# Shaping a minibinder against a WGR domain-containing protein

Our target is a WGR domain-containing protein from Pseudomonadota: MHAEFYLKAQNKGAGIFRYYHIVVMPTLFKDWSLLIANGRIGQKARQRSLLFTDLNLLIKKIKQILNKRLKAEKRLGCNYHLIDHTCDDEFKRQVIPHLSISLTSPC

We start from this 91-residue minibinder: QVLEYDPDVEDQNGKPLETFNIEIEAPGIKPDELVPFFYKTPSGEYRPQVLLFRDGEFKIKFEESPANSPEEALKKLEELVKKVEELVKKQ

The two are predicted to dock like this:
């Protein structure tokens, strides 16, 4: 079960060029890794990984991340928008129905 | 404030797992594009990891079979970096 989401936040007047990249991938073991990489475009990213053995907790976390970035960032004057995404068929069946946002690209 | 890059791993409840950032030279790969580390699982195994970035964007993760000690994990991680370096050279 693989998926990637690549989001950008741009504010032309303030010179803000940021990205937020999430990658869902299986590990070599019976669990999943959710990698989160974010920062200013063209600079070294901050990255962390979350290890999941429970699919429902993985889905909850993905939903939390995407909702926060796509819906709730108005206070900064600069919203993230989805630039690109990829999903395999298993992710589309298991995860997409639980997301409450449109994933049509580009936004 | 300076943003420190620090690869960290959390379990699904948000609890941090112990991570070990290792500097390993990889000729042909920019130092800021290669992130070798290993982390310790709650069961006590060490999982070697290499992240590869290009132009500040994550591209791929490489993994190796788990180790039973930090010394074994470091050895596996060094071997994993060599494999990654060879794969990048073929590109």
């Amino acid at each position: 079960m693989h998926a990637e989401f690549y989001l950008k936040a741009q504010n032309k007047g303030a010179g803000i060029f940021r990205y937020y990249h999430i990658v869902v991938m299986p590990t070599l073991f019976k669990d999943w890794s959710l990698l989160i990489a974010n920062g200013r475009i063209g600079q070294k990213a901050r990255q962390r990984s979350l290890l999941f053995t429970d699919l429902n907790l993985l889905i909850k976390k993905i939903k939390q991340i995407l909702n926060k970035r796509l819906k709730a960032e108005k206070r900064l004057g600069c919203n993230y928008h989805l630039i690109d995404h990829t999903c395999d068929d298993e992710f589309k069946r298991q995860v997409i129905p639980h997301l409450s946002i449109s994933l049509t690209s580009p936004c | 404030q300076v943003l420190e890059y620090d690869p960290d791993v959390e379990d699904q409840n948000g609890k941090p797992l112990e991570t070990f950032n290792i500097e390993i030279e990889a000729p042909g790969i920019k130092p800021d594009e290669l992130v070798p580390f290993f982390y310790k699982t709650p069961s006590g195994e060490y999982r070697p990891q290499v992240l590869l970035f290009r132009d500040g964007e994550f591209k791929i993760k490489f993994e190796e079979s788990p180790a039973n000690s930090p010394e074994e994990a470091l050895k596996k991680l060094e071997e994993l970096v060599k494999k990654v370096e060879e794969l990048v050279k073929k590109q």

The site lies mostly on the target's β-strands. Binder Asp8, Glu10 and Gln12 form backbone hydrogen bonds with target Ser49 and Leu51, pairing along a strand edge. Binder Phe58 rests against target His21, Val23, Met25 and Leu35, while binder Arg47, Glu63 and Pro66 meet the target stretch from Thr27 to Asp31.

Every structure here, and every verdict on whether a change helps binding, is computed rather than measured. Each trial starts from the best design so far, which we call the parent.

## 1. E10Q and L51A

We first evaluate E10Q with L51A, which together hurt predicted binding. In the parent, binder Glu10 pairs with the target strand through its backbone, and binder Leu51 lies against target Leu35 and Gln47. The variant cannot be placed reliably on the target. Glutamine can make the same backbone bonds, so we might suspect the lost leucine bulk, but the two changes are not separated.

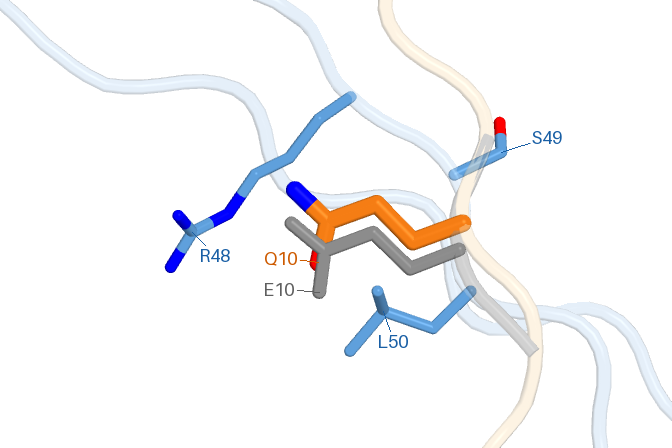
Here is E10Q, with the old side chain gray, the new one orange, and target Arg48, Ser49 and Leu50 blue. Here and below, any dashes link polar atoms that lie close in one sampled model; the text follows the consensus of the predictions, so the two can differ.

## 2. P66A

A loop change, P66A in the binder, strengthens predicted binding. Proline and alanine both sit against target Phe29, so the contacts do not explain the gain. Perhaps the loop settles more easily without proline's rigid ring. We carry Ala66 forward.

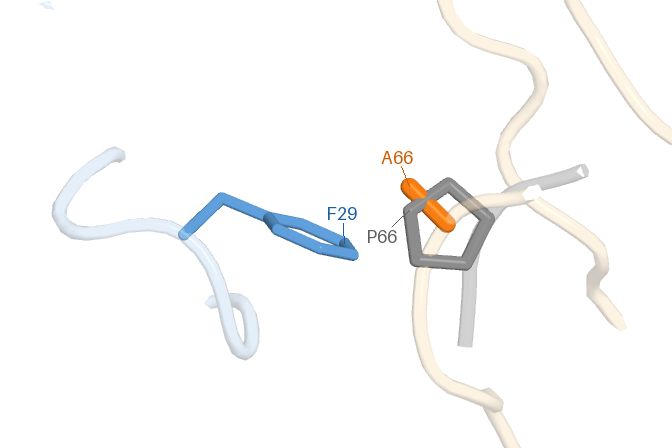
P66A is shown beside target Phe29.

## 3. I29L, E63L and S69D

For I29L, E63L and S69D together, predicted binding is much lower. Of these binder positions, only Glu63 has steady contacts: it lies against target Thr27 and Leu28 and hydrogen-bonds to the latter's backbone. A leucine side chain cannot make that bond, which may be why no convincing complex emerges, though the two loop changes could contribute.

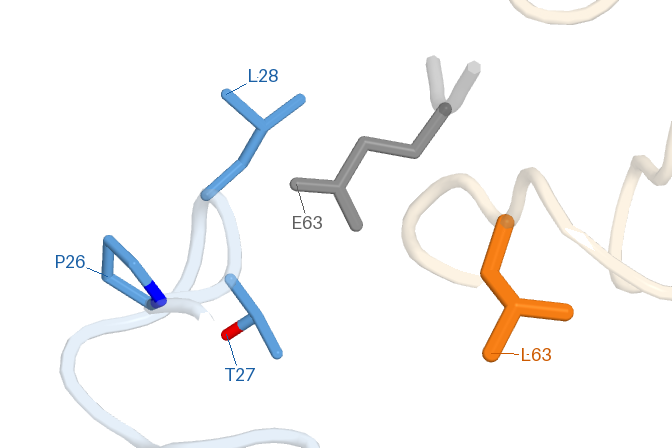
E63L is overlaid on the parent's pose near target Pro26, Thr27 and Leu28.

## 4. E63T and A66E

Assessing E63T with A66E suggests far poorer binding in the model. Again there is no dependable complex, so we reason from the parent. Threonine at binder position 63 may be too short to reach the backbone of target Leu28, while glutamate at 66 would put a charge against target Phe29. Either could be costly.

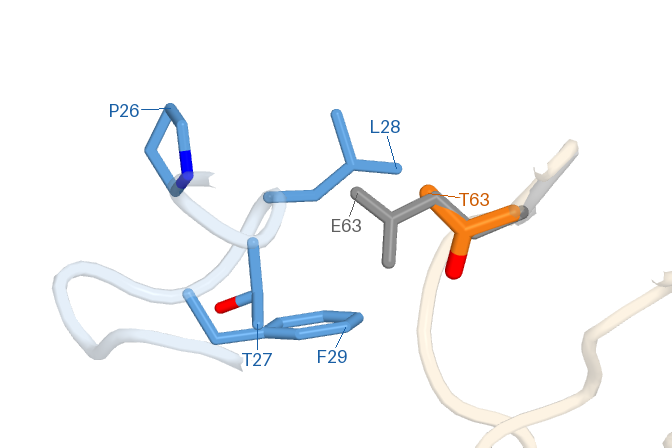
E63T is overlaid on the parent's pose beside target Pro26 through Phe29.

## 5. V35T, K61V and A66P

The variant with V35T, K61V and A66P roughly parallels the parent in predicted binding. Binder Thr35 hydrogen-bonds to target Gln47, which valine only grazed. Binder Val61 loses lysine's bond to target Ser33, but keeps target Met25 and adds Leu35. Binder Pro66 still meets target Phe29. Since restoring proline undoes an earlier gain, it may mask a benefit from the others. We keep the parent.

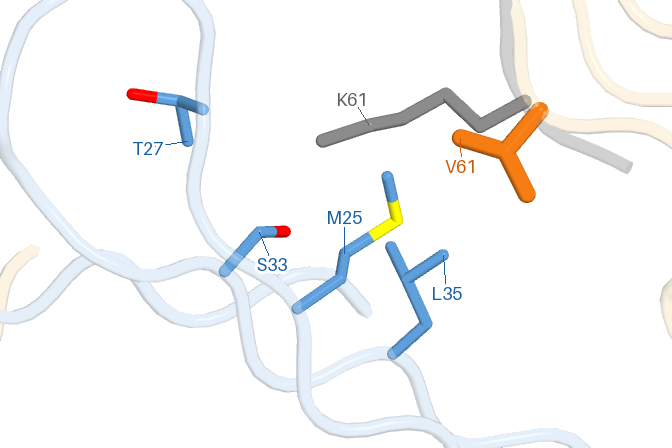
K61V appears with target Met25, Thr27, Ser33 and Leu35.

## 6. V9L

The sequence containing V9L is predicted to bind more loosely. On the binder's pairing strand, leucine makes fuller contact with target Ser49 than valine did, and new contacts appear with target Lys44 and Leu51. Elsewhere, binder Lys61 loses its bond to target Ser33. The larger side chain may shift the fit, but the contacts give no clear explanation.

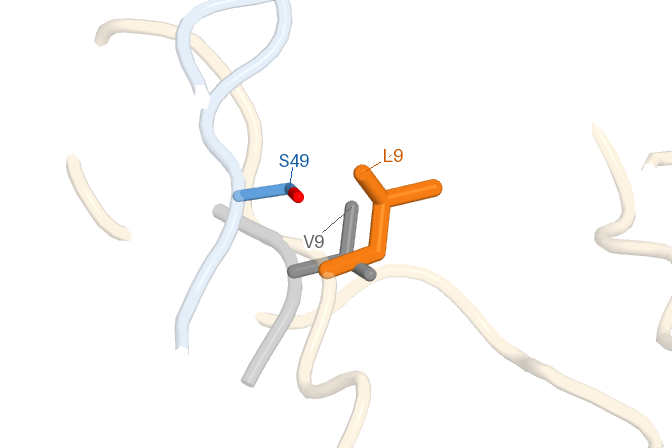
V9L is shown next to target Ser49.

## 7. Q12Y

Next we evaluate Q12Y, which badly hurts predicted binding. Look at what binder Gln12 does from its loop: it pairs with target Leu51, nestles against Phe52 and Leu57, and hydrogen-bonds to Thr53 and the backbones of Thr53 and Asp54. Tyrosine's bulky ring probably cannot reproduce the amide's network, and the variant finds no reliable placement.

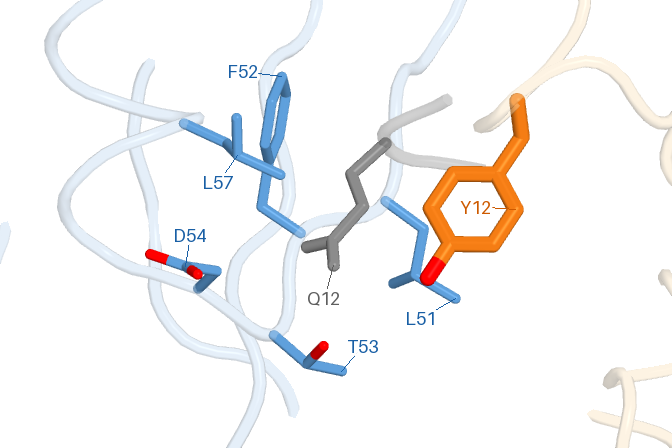
Q12Y is overlaid on the parent's pose among target Leu51, Phe52, Thr53, Asp54 and Leu57.

## 8. Y39F, K61A and E63D

Three strand changes in the binder, Y39F, K61A and E63D, greatly weaken predicted binding. Binder Tyr39 only brushes target Leu51 in the parent. Alanine at 61 cannot keep lysine's bond to target Ser33, and aspartate at 63 retains the charge but shortens the reach toward target Leu28. With no trustworthy complex, we cannot divide the blame.

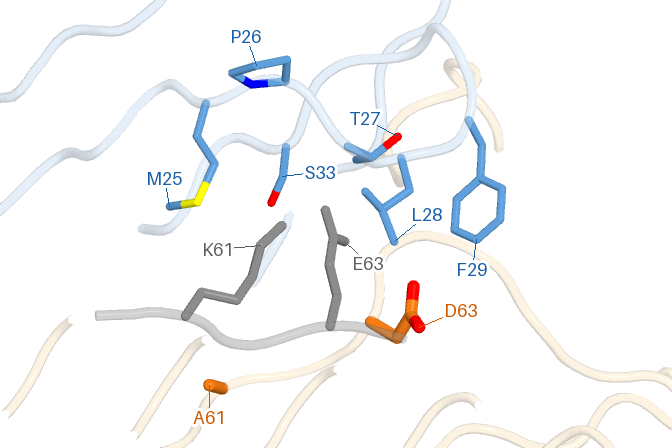
E63D and K61A are overlaid on the parent's pose near target Met25 through Phe29 and Ser33.

## 9. R47L

For R47L, predicted binding is far lower. From the binder's fourth strand, Arg47 lies against target Phe29 and forms a salt bridge with target Asp31. Leucine is shorter and uncharged, and the variant has no well-defined position on the target. Hydrophobic character alone seems insufficient here.

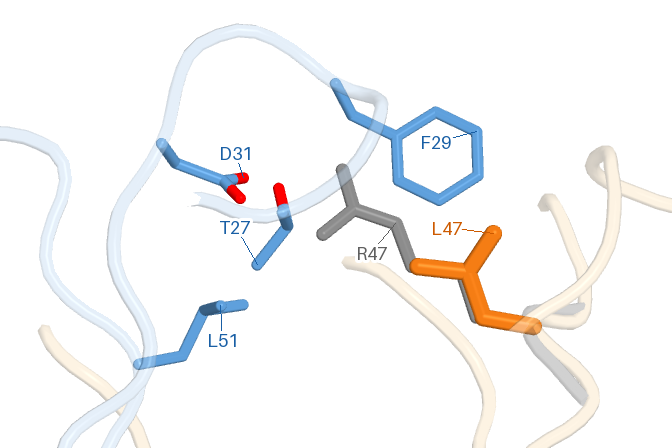
R47L is overlaid on the parent's pose with target Thr27, Phe29, Asp31 and Leu51.

## 10. D8E

Modelling D8E suggests better binding. This binder strand residue keeps its backbone bond with target Ser49 and gains a salt bridge to target Arg46. One extra methylene probably brings the same negative charge within reach of a partner. Glu8 joins Ala66 in the parent.

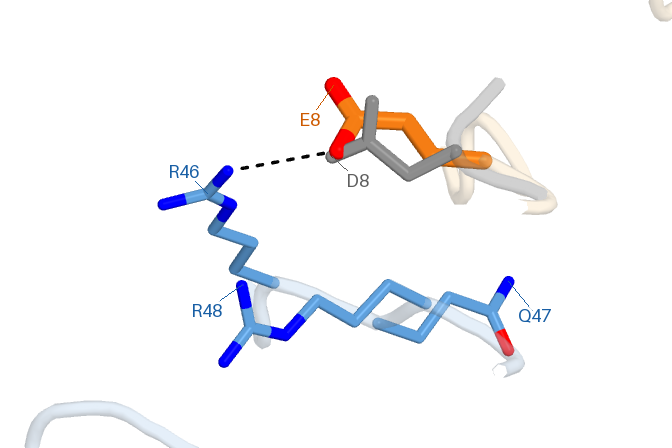
D8E appears beside target Arg46, Gln47 and Arg48.

## 11. L51G and F53L

The variant with L51G and F53L is predicted to underperform the parent. Both sit on the binder's fourth strand, facing target Gln47. Position 51 loses its faint contact, position 53 now only skims that glutamine, and binder contacts with target Leu50 and Leu51 also thin out. Less bulk may loosen the fit, and glycine may destabilize the strand.

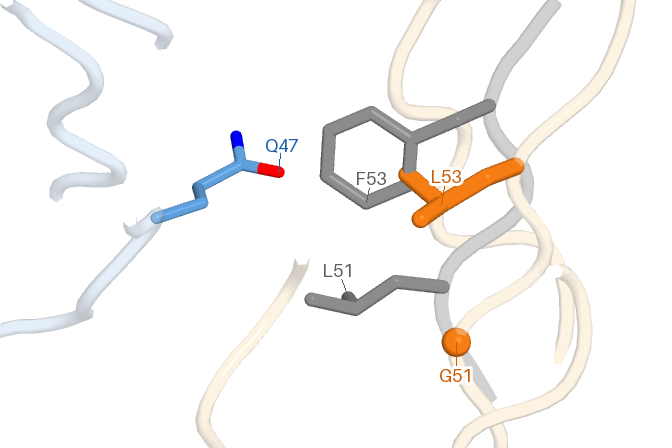
F53L and L51G are shown with target Gln47.

## 12. L3A and R47L

The sequence containing L3A and R47L is expected to bind much more loosely. It trims binder Leu3, which touches target Lys44, and again removes the arginine serving target Phe29 and Asp31. No credible complex results. R47L was already very damaging alone, so we learn little about L3A.

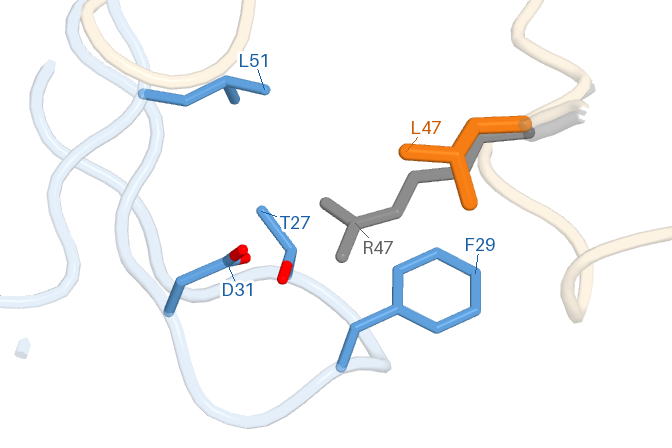
R47L from this variant is overlaid on the parent's pose near target Thr27, Phe29, Asp31 and Leu51.

## 13. E4P, F53E and S65E

We evaluate E4P, F53E and S65E, which together hurt predicted binding. Binder position 4 loses its backbone hydrogen bond to target Lys44. Binder Glu53 forms a salt bridge with that lysine, but gives up phenylalanine's contact with target Gln47, while binder position 65 remains peripheral. Contacts with target Leu50 and Leu51 also fall away. The new salt bridge apparently cannot cover the losses.

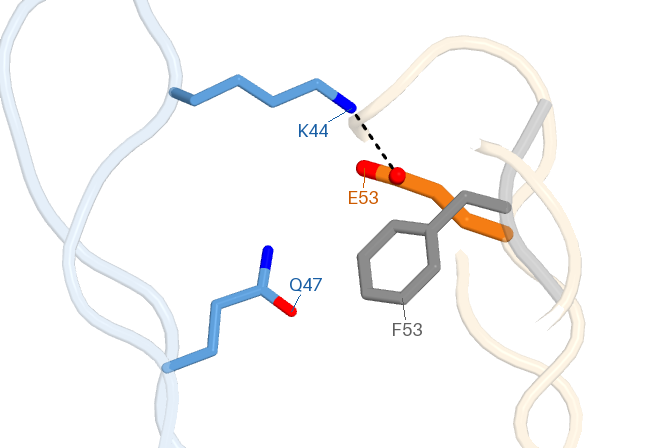
F53E appears with target Lys44 and Gln47.

## 14. F58Q

An aromatic-to-polar change, F58Q in the binder, sharply weakens predicted binding. From the fifth strand, binder Phe58 covers target His21, Val23, Met25 and Leu35. Glutamine is probably a poor match for this largely hydrophobic patch, and the model no longer settles on a bound arrangement.

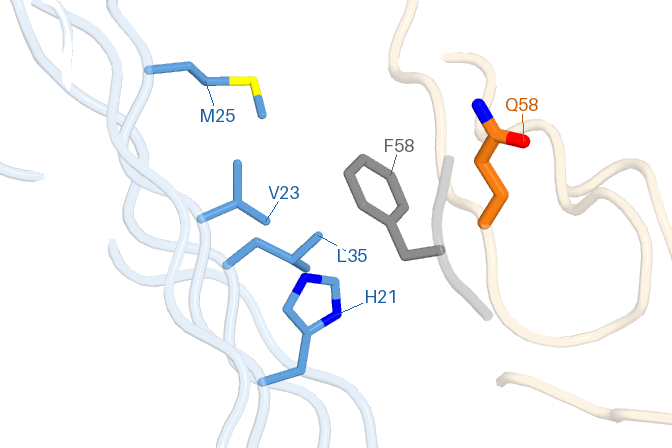
F58Q is shown against target His21, Val23, Met25 and Leu35.

## 15. P7E

For P7E, predicted binding is about steady. In this binder loop, proline hardly reaches target Gln47, whereas glutamate hydrogen-bonds to target Gln47 and Ser49. Meanwhile, binder Tyr5, Val9 and Glu10 lose packing along the same target strand. The gains and losses may cancel, and we keep Pro7.

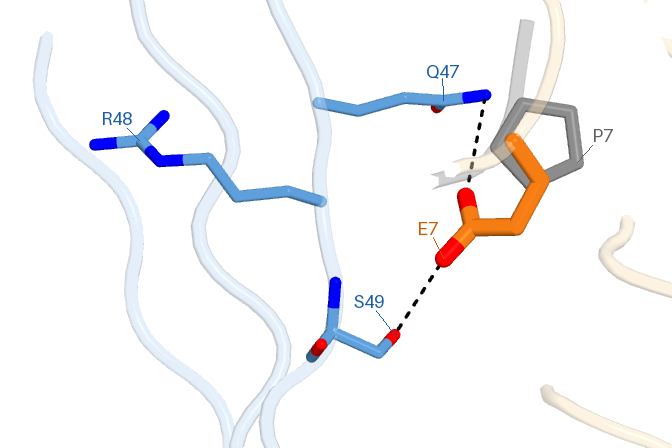
P7E appears beside target Gln47, Arg48 and Ser49.

## 16. L51I and E57K

Modelling L51I with E57K suggests better binding. Binder Glu57 had no steady contact, but lysine lies against target Tyr6 and His21, where its long chain may suit the rings. Binder Ile51 loses leucine's faint touch on target Gln47, though its branched shape may favor the strand. Binder Glu8 and Phe58 also gain backbone bonds, to target Gln47 and His21 respectively. Neither change is isolated, and we carry both forward.

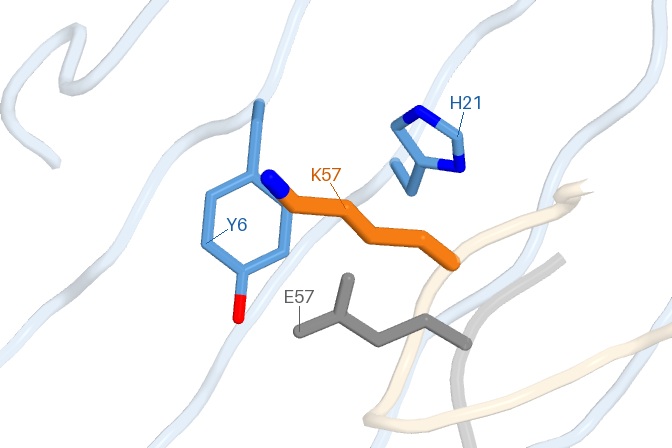
E57K is shown with target Tyr6 and His21.

## 17. V35T, G56T and K61V

The variant with V35T, G56T and K61V outperforms the parent in predicted binding. Where binder Gly56 made only glancing contact, threonine rests against target Tyr6 and Tyr19 and hydrogen-bonds to the former. Binder Val61 keeps target Met25 and Leu35 but loses the Ser33 bond, and binder Thr35 just grazes target Gln47. The new loop contacts are a plausible explanation, but trial 5 leaves room for the other two changes to help. We keep all three.

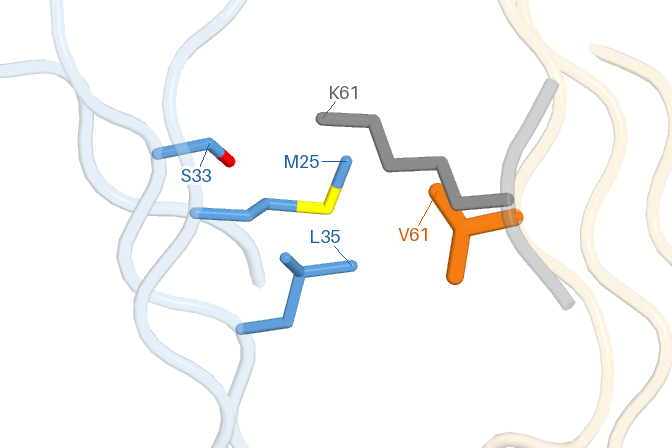
K61V appears with target Met25, Ser33 and Leu35.

## What this target wants

The design from trial 17 is the best overall: QVLEYDPEVEDQNGKPLETFNIEIEAPGIKPDELTPFFYKTPSGEYRPQVILFRDTKFKIVFEESAANSPEEALKKLEELVKKVEELVKKQ

It carries D8E, V35T, L51I, G56T, E57K, K61V and P66A. Its predicted binding is far better than the start's, and its interface is modelled with confidence.

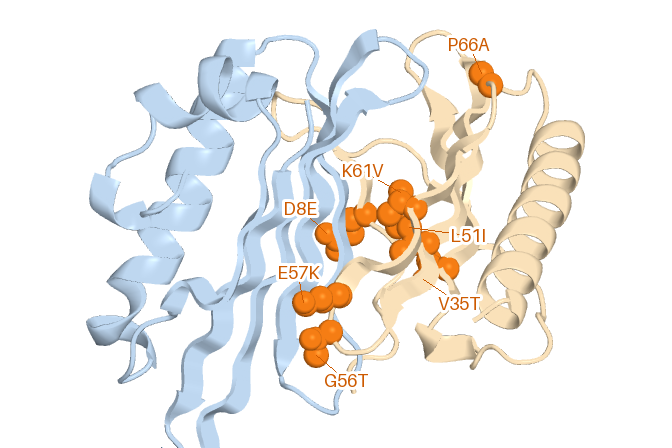
The final complex shows the target in pale blue and the binder in pale orange, with side chains that differ from the start as orange spheres.

So what do the predictions favor? They favor a binder strand, around positions 8 to 10, paired with the target backbone from Gln47 to Leu51, with glutamate at 8 to reach target Arg46. Single changes point to three binder anchors: the amide of Gln12 near target Thr53, the long, positive Arg47 at target Phe29 and Asp31, and the ring of Phe58 on the hydrophobic sheet face. Alanine is preferred to proline at binder position 66.

Combined changes give softer guidance. They favor keeping binder Glu63 beside target Leu28, an aromatic ring at binder position 53 and a sizeable hydrophobic side chain at 51. They also support binder Thr56 and Lys57 against the target's Tyr6, Tyr19 and His21, with binder Val61 over target Met25 and Leu35.

The predictions argue against replacing the anchors, stripping bulk from the binder's fourth strand, or enlarging binder Val9 to leucine. An added hydrogen bond or salt bridge looks most useful when the packing around it survives.